# Reading an antibody interface with a HesB/YadR/YfhF-family protein

The starting design is an antibody Fv that sits against a HesB/YadR/YfhF-family protein from Bacillaceae, covering a stretch of strands and the helix beside them.

Target sequence: MKITDGARDLLLQILEEEEAACLRLYFAGYGCGEPDIGMTIGEPEADDELYHLNAIPVAIDKRIEHLTAELTIEGKQTMEGPKFQMVGLPEKDC

Starting design: VH: QITLKESGPTLVKPTQTLTLTCTVSGFSLTSYVVNWIRQPPGKALEWLGVIWIADIKVYNAAFMSRLTITKDNSKNQVVLTMNNMDPVDTATYYCARNPYGDDTDAIDYWGQGTLVTVSS VL: DIQMTQSPSSLSASVGDRVTITCKASQDISKSLAWYQQKPGKAPKLLIYDASSRATGVPDRFSGSGYGTDFTFTISSLQPEDIATYFCQQYKKLPYTFGQGTKLEIK

Structure prediction before any mutation:
């Protein structure tokens, strides 16, 4: 799993502004019978796996960790604020 | 040149508090993440903790009750404080940094280390 | 925590020999493995990152391979200046964990 330099710079600013401890990847339920992954900023939960990725503390829910190995987190500043996306998620057949 | 250098006392008595200072040069603590790592004599290296750019800290659970890491970006210093030292804490203590970029997250530079002996 | 098992703990070889050191992770760490060289009284030096990528300025005789749990570090032709302790480190997850090291000597 990787975080691009552009995403890293935006995340560092947001984490400081919100006084948050990490980027957290969470289990967001199922879509088409496959797990969905959400992203938020906040605190690690007790059973999360902890990572250091491009200067960002990252916590990942164990249930979805196996899906994150090839993910890249990208980010861009837009007129509506920063936007992030996960690149490299498996396609869904529905 | 990129350097990290550990400094502090080399002899500490049991129950005392250890304070070590890592002084960095050739890079900024506003951009790079620093870890503390130790090696007991004849044993594998042990990671103690990390301080991120935004002063976020994570400690190894085995040490977290007695471990504090702080930094001063303007002084280029990262400080390790370890309470209630015991003879089993005798080790060479290192500070080490992660790179700043999306190429790799492997620790790229280490200090030379400082031996701390805990003895009566 | 991810345990790293390194072998052998010591090794003696002649100049020009091929040297192989292995690390095994207790969990899948993908390619998040580094190899370090440490000479007595000196800072550890990064040789290999991401299991197989040579750090800047590292001679071609040093190489690494592996993915998942089983990793290999190789010196293709041992040189006198390669006398050191070598150790692996996983950086997939915190806490970072290390192999116990391999002391390499020239006979």
């Amino acid at each position: 799993m990787k975080i691009t330099d552009g995403a890293r710079d935006l995340l560092l600013q947001i984490l400081e502004e919100e006084e948050a401890a990490c980027l957290r990847l969470y289990f967001a339920g199922y879509g088409c019978g496959e797990p969905d992954i959400g992203m938020t900023i906040g605190e690690p939960e007790a059973d999360d796996e902890l990572y250091h990725l491009n200067a960002i503390p990252v916590a990942i829910d164990k249930r979805i960790e196996h899906l994150t190995a090839e993910l890249t987190i990208e980010g861009k500043q837009t007129m509506e604020g920063p936007k992030f996306q996960m690149v490299g998620l498996p396609e869904k057949d529905c | 040149q990129i350097t990290l250098k550990e400094s502090g006392p080399t002899l500490v008595k049991p129950t005392q508090t250890l304070t070590l200072t890592c002084t960095v040069s050739g890079f900024s603590l506003t951009s790079y993440v620093v870890n503390w790592i130790r090696q007991p004599p004849g044993k594998a290296l042990e990671w103690l903790g990390v301080i991120w750019i935004a002063d976020i800290k994570v400690y190894n659970a085995a040490f977290m009750s007695r471990l504090t890491i702080t930094k001063d970006n303007s002084k280029n210093q990262v400080v390790l404080t370890m309470n209630n030292m015991d003879p089993v804490d005798t080790a060479t203590y290192y500070c080490a940094r992660n790179p700043y970029g999306d190429d790799t997250d492997a620790i790229d530079y280490w200090g030379q280390g400082t031996l701390v002996t805990v003895s009566s | 925590d991810i345990q790293m098992t390194q072998s052998p703990s010591s090794l003696s070889a002649s100049v020009g020999d091929r040297v192989t050191i292995t690390c095994k992770a207790s969990q899948d760490i993908s390619k998040s493995l580094a190899w370090y060289q440490q000479k007595p009284g000196k800072a550890p030096k990064l040789l290999i990152y991401d299991a197989s990528s040579r750090a800047t300025g590292v001679p071609d005789r040093f190489s690494g391979s592996g993915y998942g749990t089983d990793f290999t570090f190789t010196i293709s032709s041992l040189q006198p200046e390669d006398i050191a302790t070598y150790f692996c480190q996983q950086y997939k997850k915190l806490p970072y964990t290390f192999g116990q090291g391999t002391k390499l000597e020239i006979k």

Every structure and effect on binding here is computed, and none is measured. Numbering runs sequentially along each chain, and binder residues are marked VH or VL.

VH V33, W52 and N98 gather around target H52, while CDR-H3 reaches across target N54 to the helix bearing D5 and R8. CDR-L3 lies along the target strand from E49 to Y51. Each mutant makes one substitution in the template, the best design so far, and only improvements are carried forward.

## 1. VH D102E

Problem: In predicted binding, is VH D102E an improvement or a regression over the starting design?

Solution: An improvement. In CDR-H3, the aspartate hydrogen-bonds to target D5 through its backbone. Glutamate keeps that bond, adds one to the backbone of D5 and rests against target T4 and D5. Its extra reach probably helps, even though its negative charge still lies near that of D5. This mutant becomes the template.

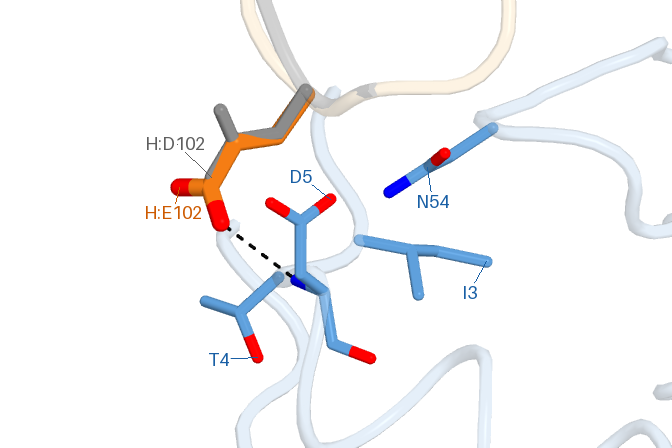
VH D102E, with the old side chain in gray, the new one in orange and target I3, T4, D5 and N54 in blue. Each close-up shows one of several predicted models, with close polar atoms joined by dashes; a bond that most other predictions lack is treated as absent in the text.

## 2. VH I56F

Problem: Does VH I56F make the antibody bind better in the model?

Solution: Yes, predicted binding goes up. This CDR-H2 isoleucine touches target A21 and P57, and phenylalanine also reaches P44. A broad ring plausibly covers this nonpolar patch better. Elsewhere, framework residue VL Y67 gains a hydrogen bond to target E70, and VL K93 loses its salt bridge to target E65. The template now carries VH D102E and I56F.

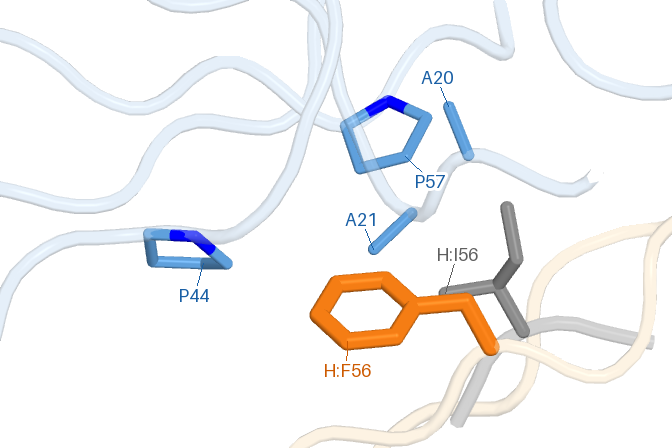
VH I56F beside target A20, A21, P44 and P57.

## 3. VL L94M

Problem: How would you describe the expected impact of VL L94M on binding?

Solution: Strongly negative, most likely. The CDR-L3 leucine lies against target L50, and their backbones share a hydrogen bond. With methionine, the antibody cannot be placed reliably. Both side chains are hydrophobic, so leucine's branched shape may be what matters.

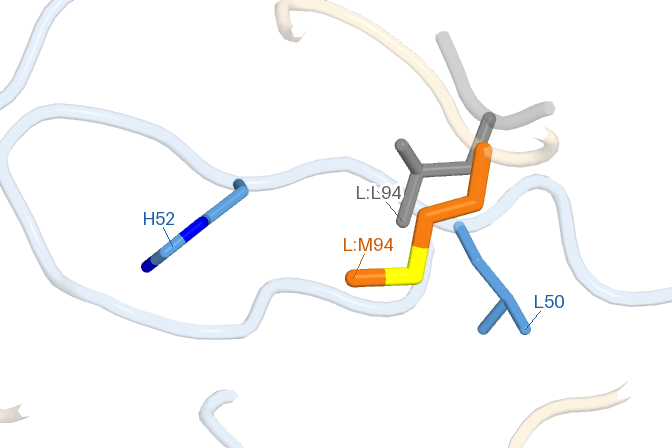
VL L94M with target L50 and H52.

## 4. VH P99T

Problem: Is VH P99T a predicted improvement or a regression over the template?

Solution: A large regression. Both residues only graze target H52. Elsewhere, VH V33, W52 and Y100 lose their respective contacts with target A55, I56 and L12, and gains such as a salt bridge from VH D103 to target K2 do not compensate. Proline restricts the backbone, so it may serve to hold CDR-H3 in shape.

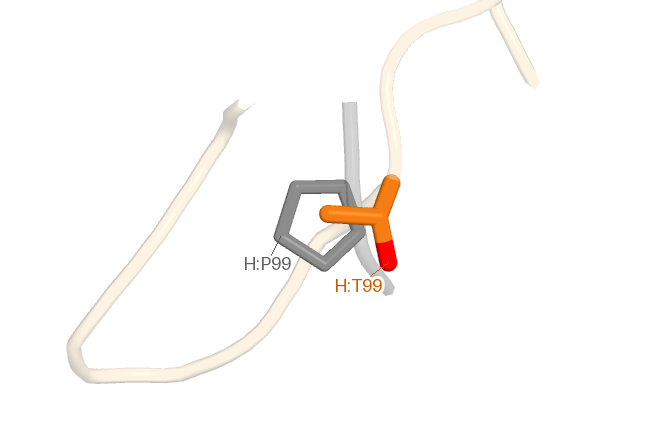
VH P99T, with no target residue near enough to draw.

## 5. VH D105T

Problem: Is VH D105T expected to strengthen binding?

Solution: No, predicted binding is far worse. The CDR-H3 aspartate sits against target L53 and hydrogen-bonds to the backbone of target N54. The threonine mutant has no dependable placement. A neutral, branched side chain probably cannot reproduce the way the carboxylate meets that backbone.

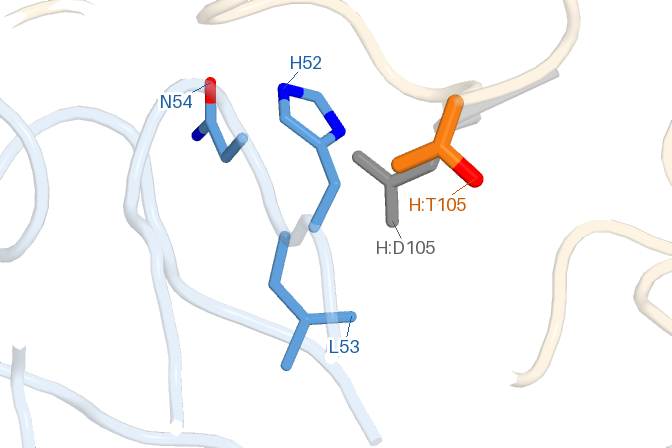
VH D105T laid onto the template's pose, with target H52, L53 and N54.

## 6. VH E102S

Problem: What impact is VH E102S predicted to have on binding?

Solution: A strongly negative one. Glutamate lies against target T4 and D5 and hydrogen-bonds with D5, whereas serine leaves the whole binding arrangement uncertain. Serine removes the like-charge pairing, but it probably lacks the reach and the carboxylate that suit the start of this helix.

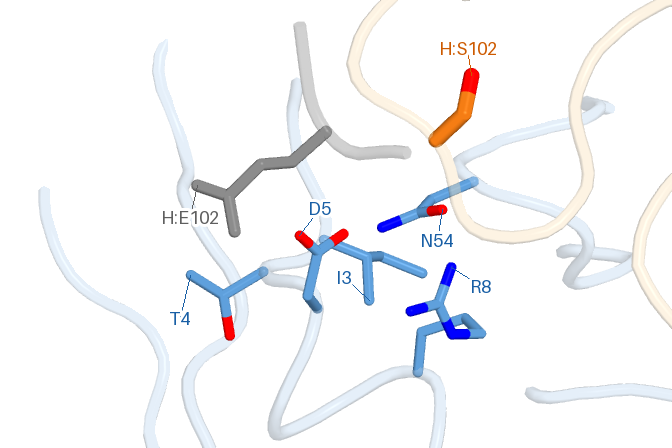
VH E102S laid onto the template's pose, with target I3, T4, D5, R8 and N54.

## 7. VH V33P

Problem: In modelled binding, does VH V33P improve on the template or fall behind it?

Solution: It falls far behind. The CDR-H1 valine nestles against target H52 and A55, and with proline no convincing complex emerges. Although similar in size, proline lacks a backbone NH and restricts the chain, which may distort this part of the binding surface.

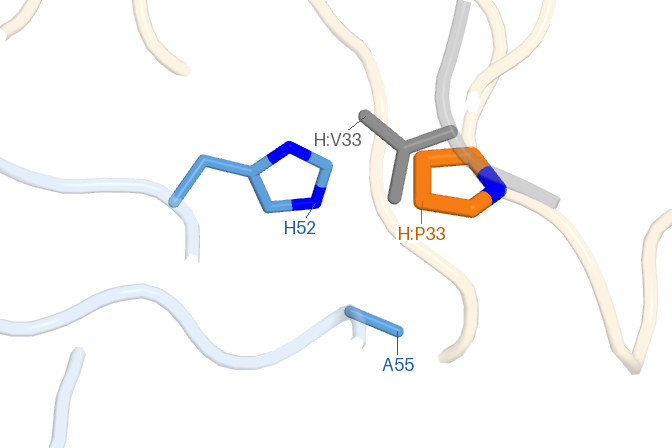
VH V33P beside target H52 and A55.

## 8. VH D103G

Problem: Does VH D103G raise predicted binding?

Solution: No, it lowers it sharply. This CDR-H3 aspartate only brushes target K2, and glycine makes no consistent contact. VH Y100 also loses target L12, and VL Y67 its hydrogen bond to target E70. These changes do not clearly explain so large a drop, though glycine may loosen the loop.

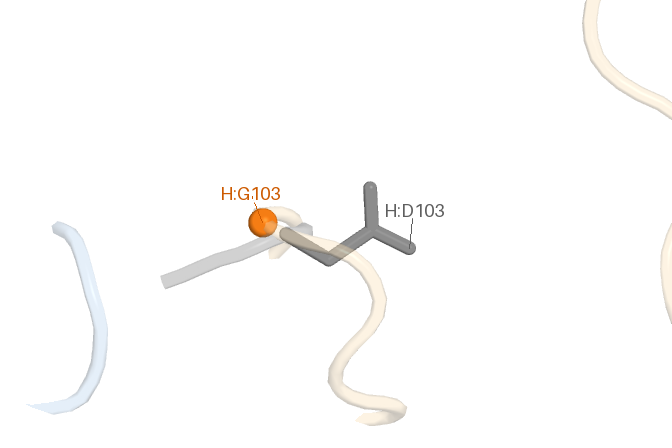
VH D103G, with the template laid onto the new pose and no target residue near enough to draw.

## 9. VL K93W

Problem: How is VL K93W expected to affect binding?

Solution: Very negatively, most likely. The CDR-L3 lysine runs alongside target E49 and Y51 and forms a salt bridge with E49. Tryptophan yields no trustworthy pose. It removes the charge and adds a bulky ring at once, so this mutant alone cannot separate the two effects.

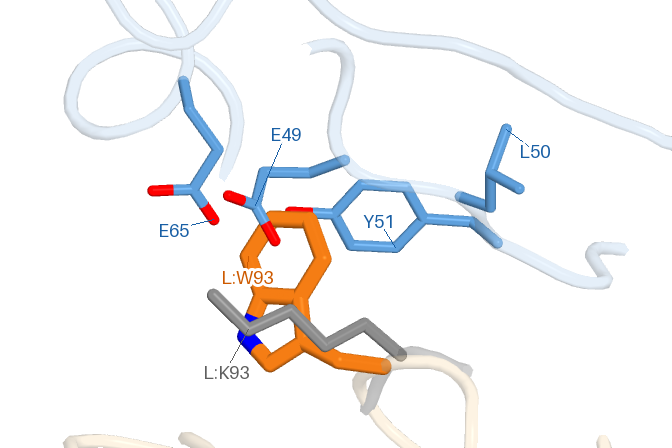
VL K93W laid onto the template's pose, with target E49, L50, Y51 and E65.

## 10. VH N98Q

Problem: In computed binding, is VH N98Q an improvement or a regression?

Solution: A large regression. The CDR-H3 asparagine touches target H52, and glutamine adds a hydrogen bond to it. However, the antibody shifts: VH V33 and W52 both lose H52, and VH V33 also loses target A55, whose backbone now bonds to VH D105. The longer side chain seems to gain its bond at the expense of the surrounding packing.

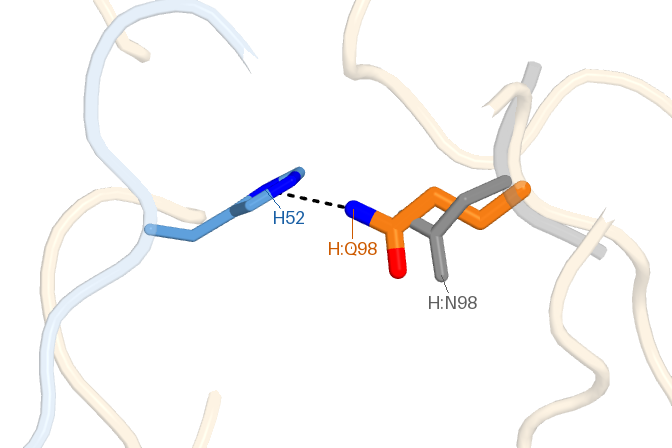
VH N98Q and target H52, with the template laid onto the new pose.

## 11. VL L94P

Problem: Is the antibody predicted to bind better with VL L94P?

Solution: No, far worse. Leucine offers target L50 both packing and a backbone hydrogen bond, while the proline mutant cannot be positioned with confidence. Proline may disrupt the backbone pairing, but methionine also fares badly, so losing leucine's shape could be enough.

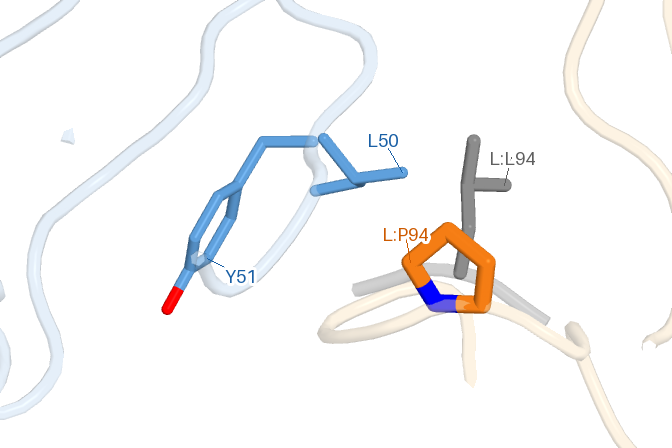
VL L94P laid onto the template's pose, with target L50 and Y51.

## 12. VH F56M

Problem: How would you describe the predicted impact of VH F56M on binding?

Solution: Negligible, most likely. Methionine keeps phenylalanine's contacts with target A21, P44 and P57 and adds C22. Both reach P44 where isoleucine does not, suggesting that nonpolar reach matters more than aromaticity. The template keeps phenylalanine.

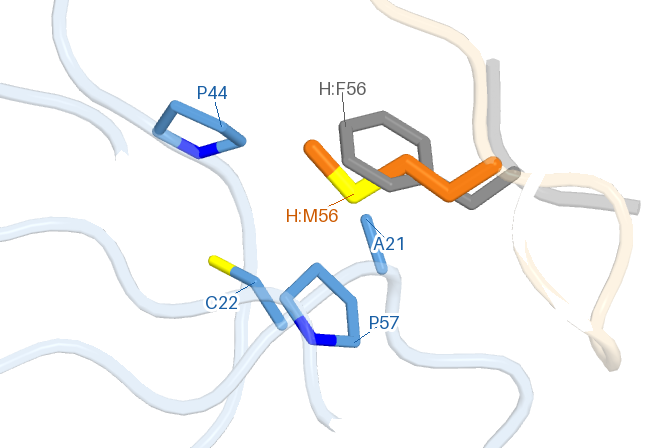
VH F56M among target A21, C22, P44 and P57.

## 13. VH Y100N

Problem: Is VH Y100N an improvement or a regression in predicted binding?

Solution: Neither; it performs on par. The CDR-H3 tyrosine hydrogen-bonds to target R8 and leans on R8, L12 and A55. Asparagine only skims target R8, N54 and A55, and the bond from VL Y67 to target E70 also goes. The contacts do not explain why these losses cost so little. Tyrosine stays in the template.

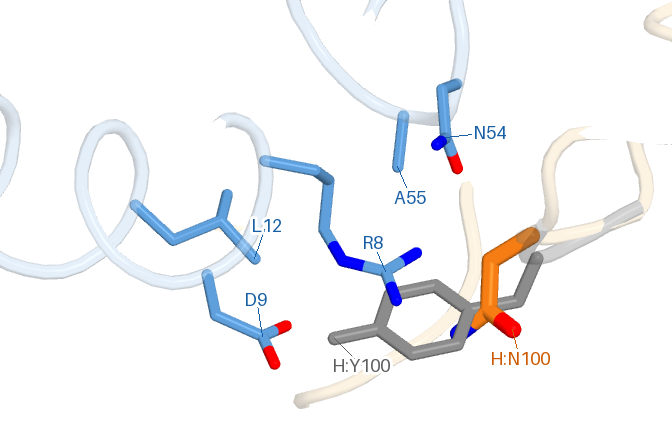
VH Y100N with target R8, D9, L12, N54 and A55.

## 14. VH E102P

Problem: Does VH E102P improve modelled binding?

Solution: No, it drops steeply. Glutamate's packing and hydrogen bonds around target T4 and D5 give way to faint contact with I3 and N54. The antibody moves, and VH W52 leaves target I56 and meets C22 and P44. Proline has neither a carboxylate nor a backbone NH, so it probably cannot secure the loop at the helix.

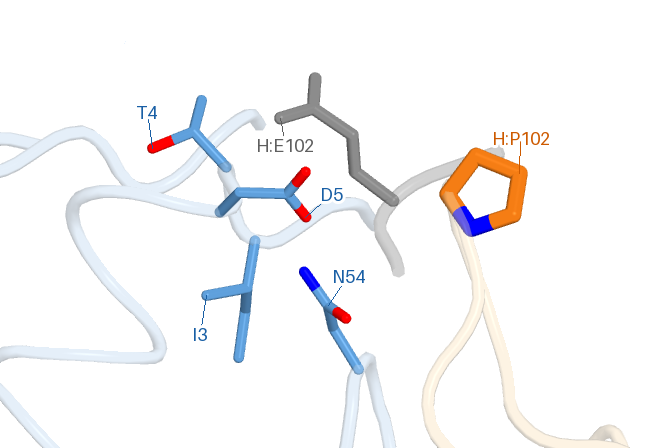
VH E102P near target I3, T4, D5 and N54.

## 15. VH N98T

Problem: What is the expected effect of VH N98T on binding?

Solution: Strongly negative. Asparagine rests against target H52, but with threonine the model finds no reliable arrangement. Since both the longer glutamine and the branched threonine do poorly, this position appears to need asparagine's particular geometry.

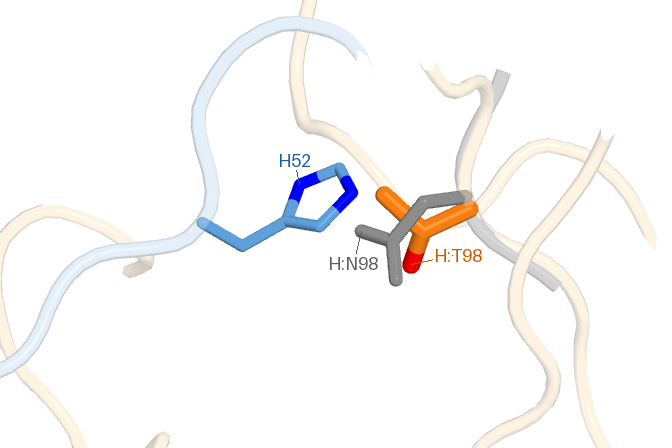
VH N98T laid onto the template's pose, with target H52.

## 16. VL K93S

Problem: In predicted binding, does VL K93S gain or lose against the template?

Solution: Neither; it is about level. Serine retains contact with target Y51 but gives up E49 and its salt bridge, while VL K92 gains a salt bridge to target E65 that may compensate. The charge at VL 93 thus looks dispensable, making bulk the likelier trouble with tryptophan. The template keeps lysine.

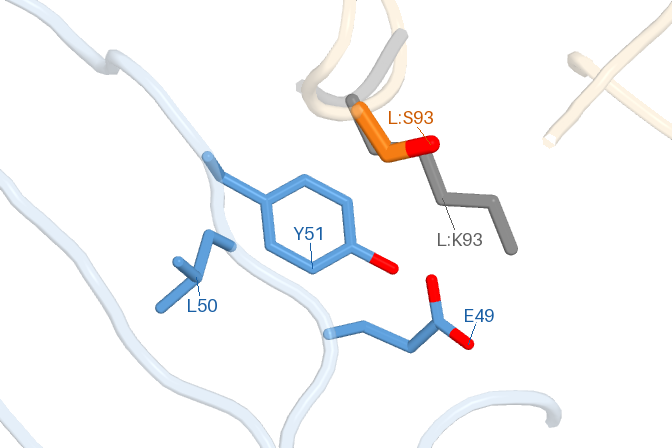
VL K93S beside target E49, L50 and Y51.

## 17. VH E102M

Problem: Does VH E102M make predicted binding stronger?

Solution: No, much weaker. Methionine loses glutamate's hold on target T4 and D5 and scarcely meets N54. VH W52 trades target H52 and I56 for C22 and L50, and VH V33 loses target A55. Methionine is about as long as glutamate, so length without the carboxylate seems insufficient.

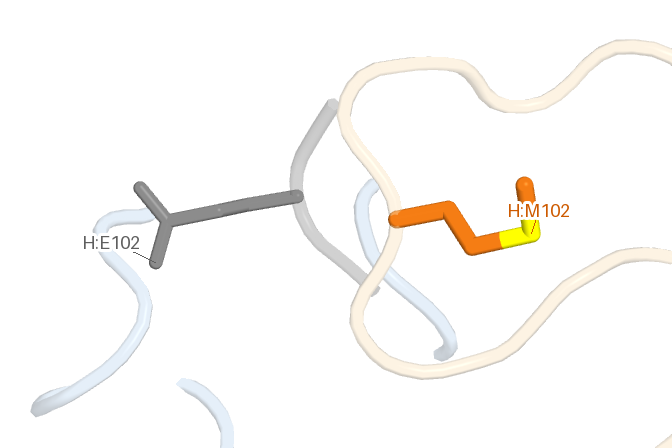
VH E102M, with the template laid onto the new pose and no target residue near enough to draw.

## What this target wants from a binder

The best design overall is mutant 2, carrying VH D102E and I56F. It is predicted to bind far better than the start, and its interface is modelled with confidence.

Final design: VH: QITLKESGPTLVKPTQTLTLTCTVSGFSLTSYVVNWIRQPPGKALEWLGVIWIADFKVYNAAFMSRLTITKDNSKNQVVLTMNNMDPVDTATYYCARNPYGEDTDAIDYWGQGTLVTVSS VL: DIQMTQSPSSLSASVGDRVTITCKASQDISKSLAWYQQKPGKAPKLLIYDASSRATGVPDRFSGSGYGTDFTFTISSLQPEDIATYFCQQYKKLPYTFGQGTKLEIK

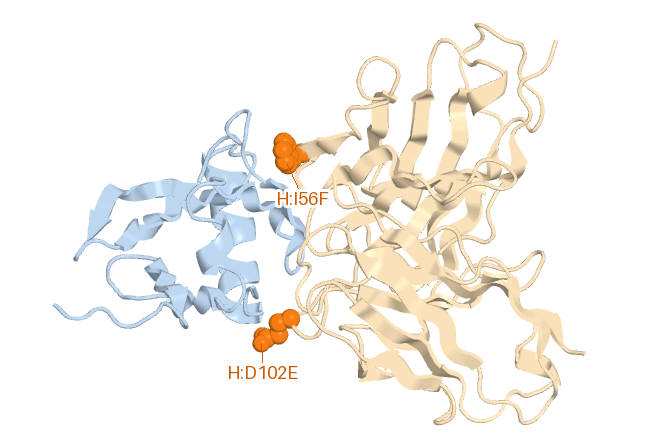
The whole final complex, with the target in pale blue, the binder in pale orange and the side chains that differ from the start as orange spheres.

The predictions favor a close fit around target H52, supplied by valine at VH 33, asparagine at VH 98 and the untested tryptophan at VH 52. They favor carboxylates that can meet the target's backbone: glutamate at VH 102 for target D5, and aspartate at VH 105 for target N54. The target patch of A21, P44 and P57 suits a far-reaching nonpolar side chain at VH 56, either phenylalanine or methionine. Along the target strand, leucine is preferred at VL 94.

There is some latitude at VL 93, which accepts lysine or serine, and at VH 100, which accepts tyrosine or asparagine. VH P99 and D103 are best retained despite their slight contact, possibly because they shape CDR-H3. The predictions argue against proline at VH 33, VH 102 or VL 94, a bulky ring at VL 93, and neutral replacements for the acidic residues at VH 102 and 105. They also disfavor an added hydrogen bond that comes with lost packing around target H52.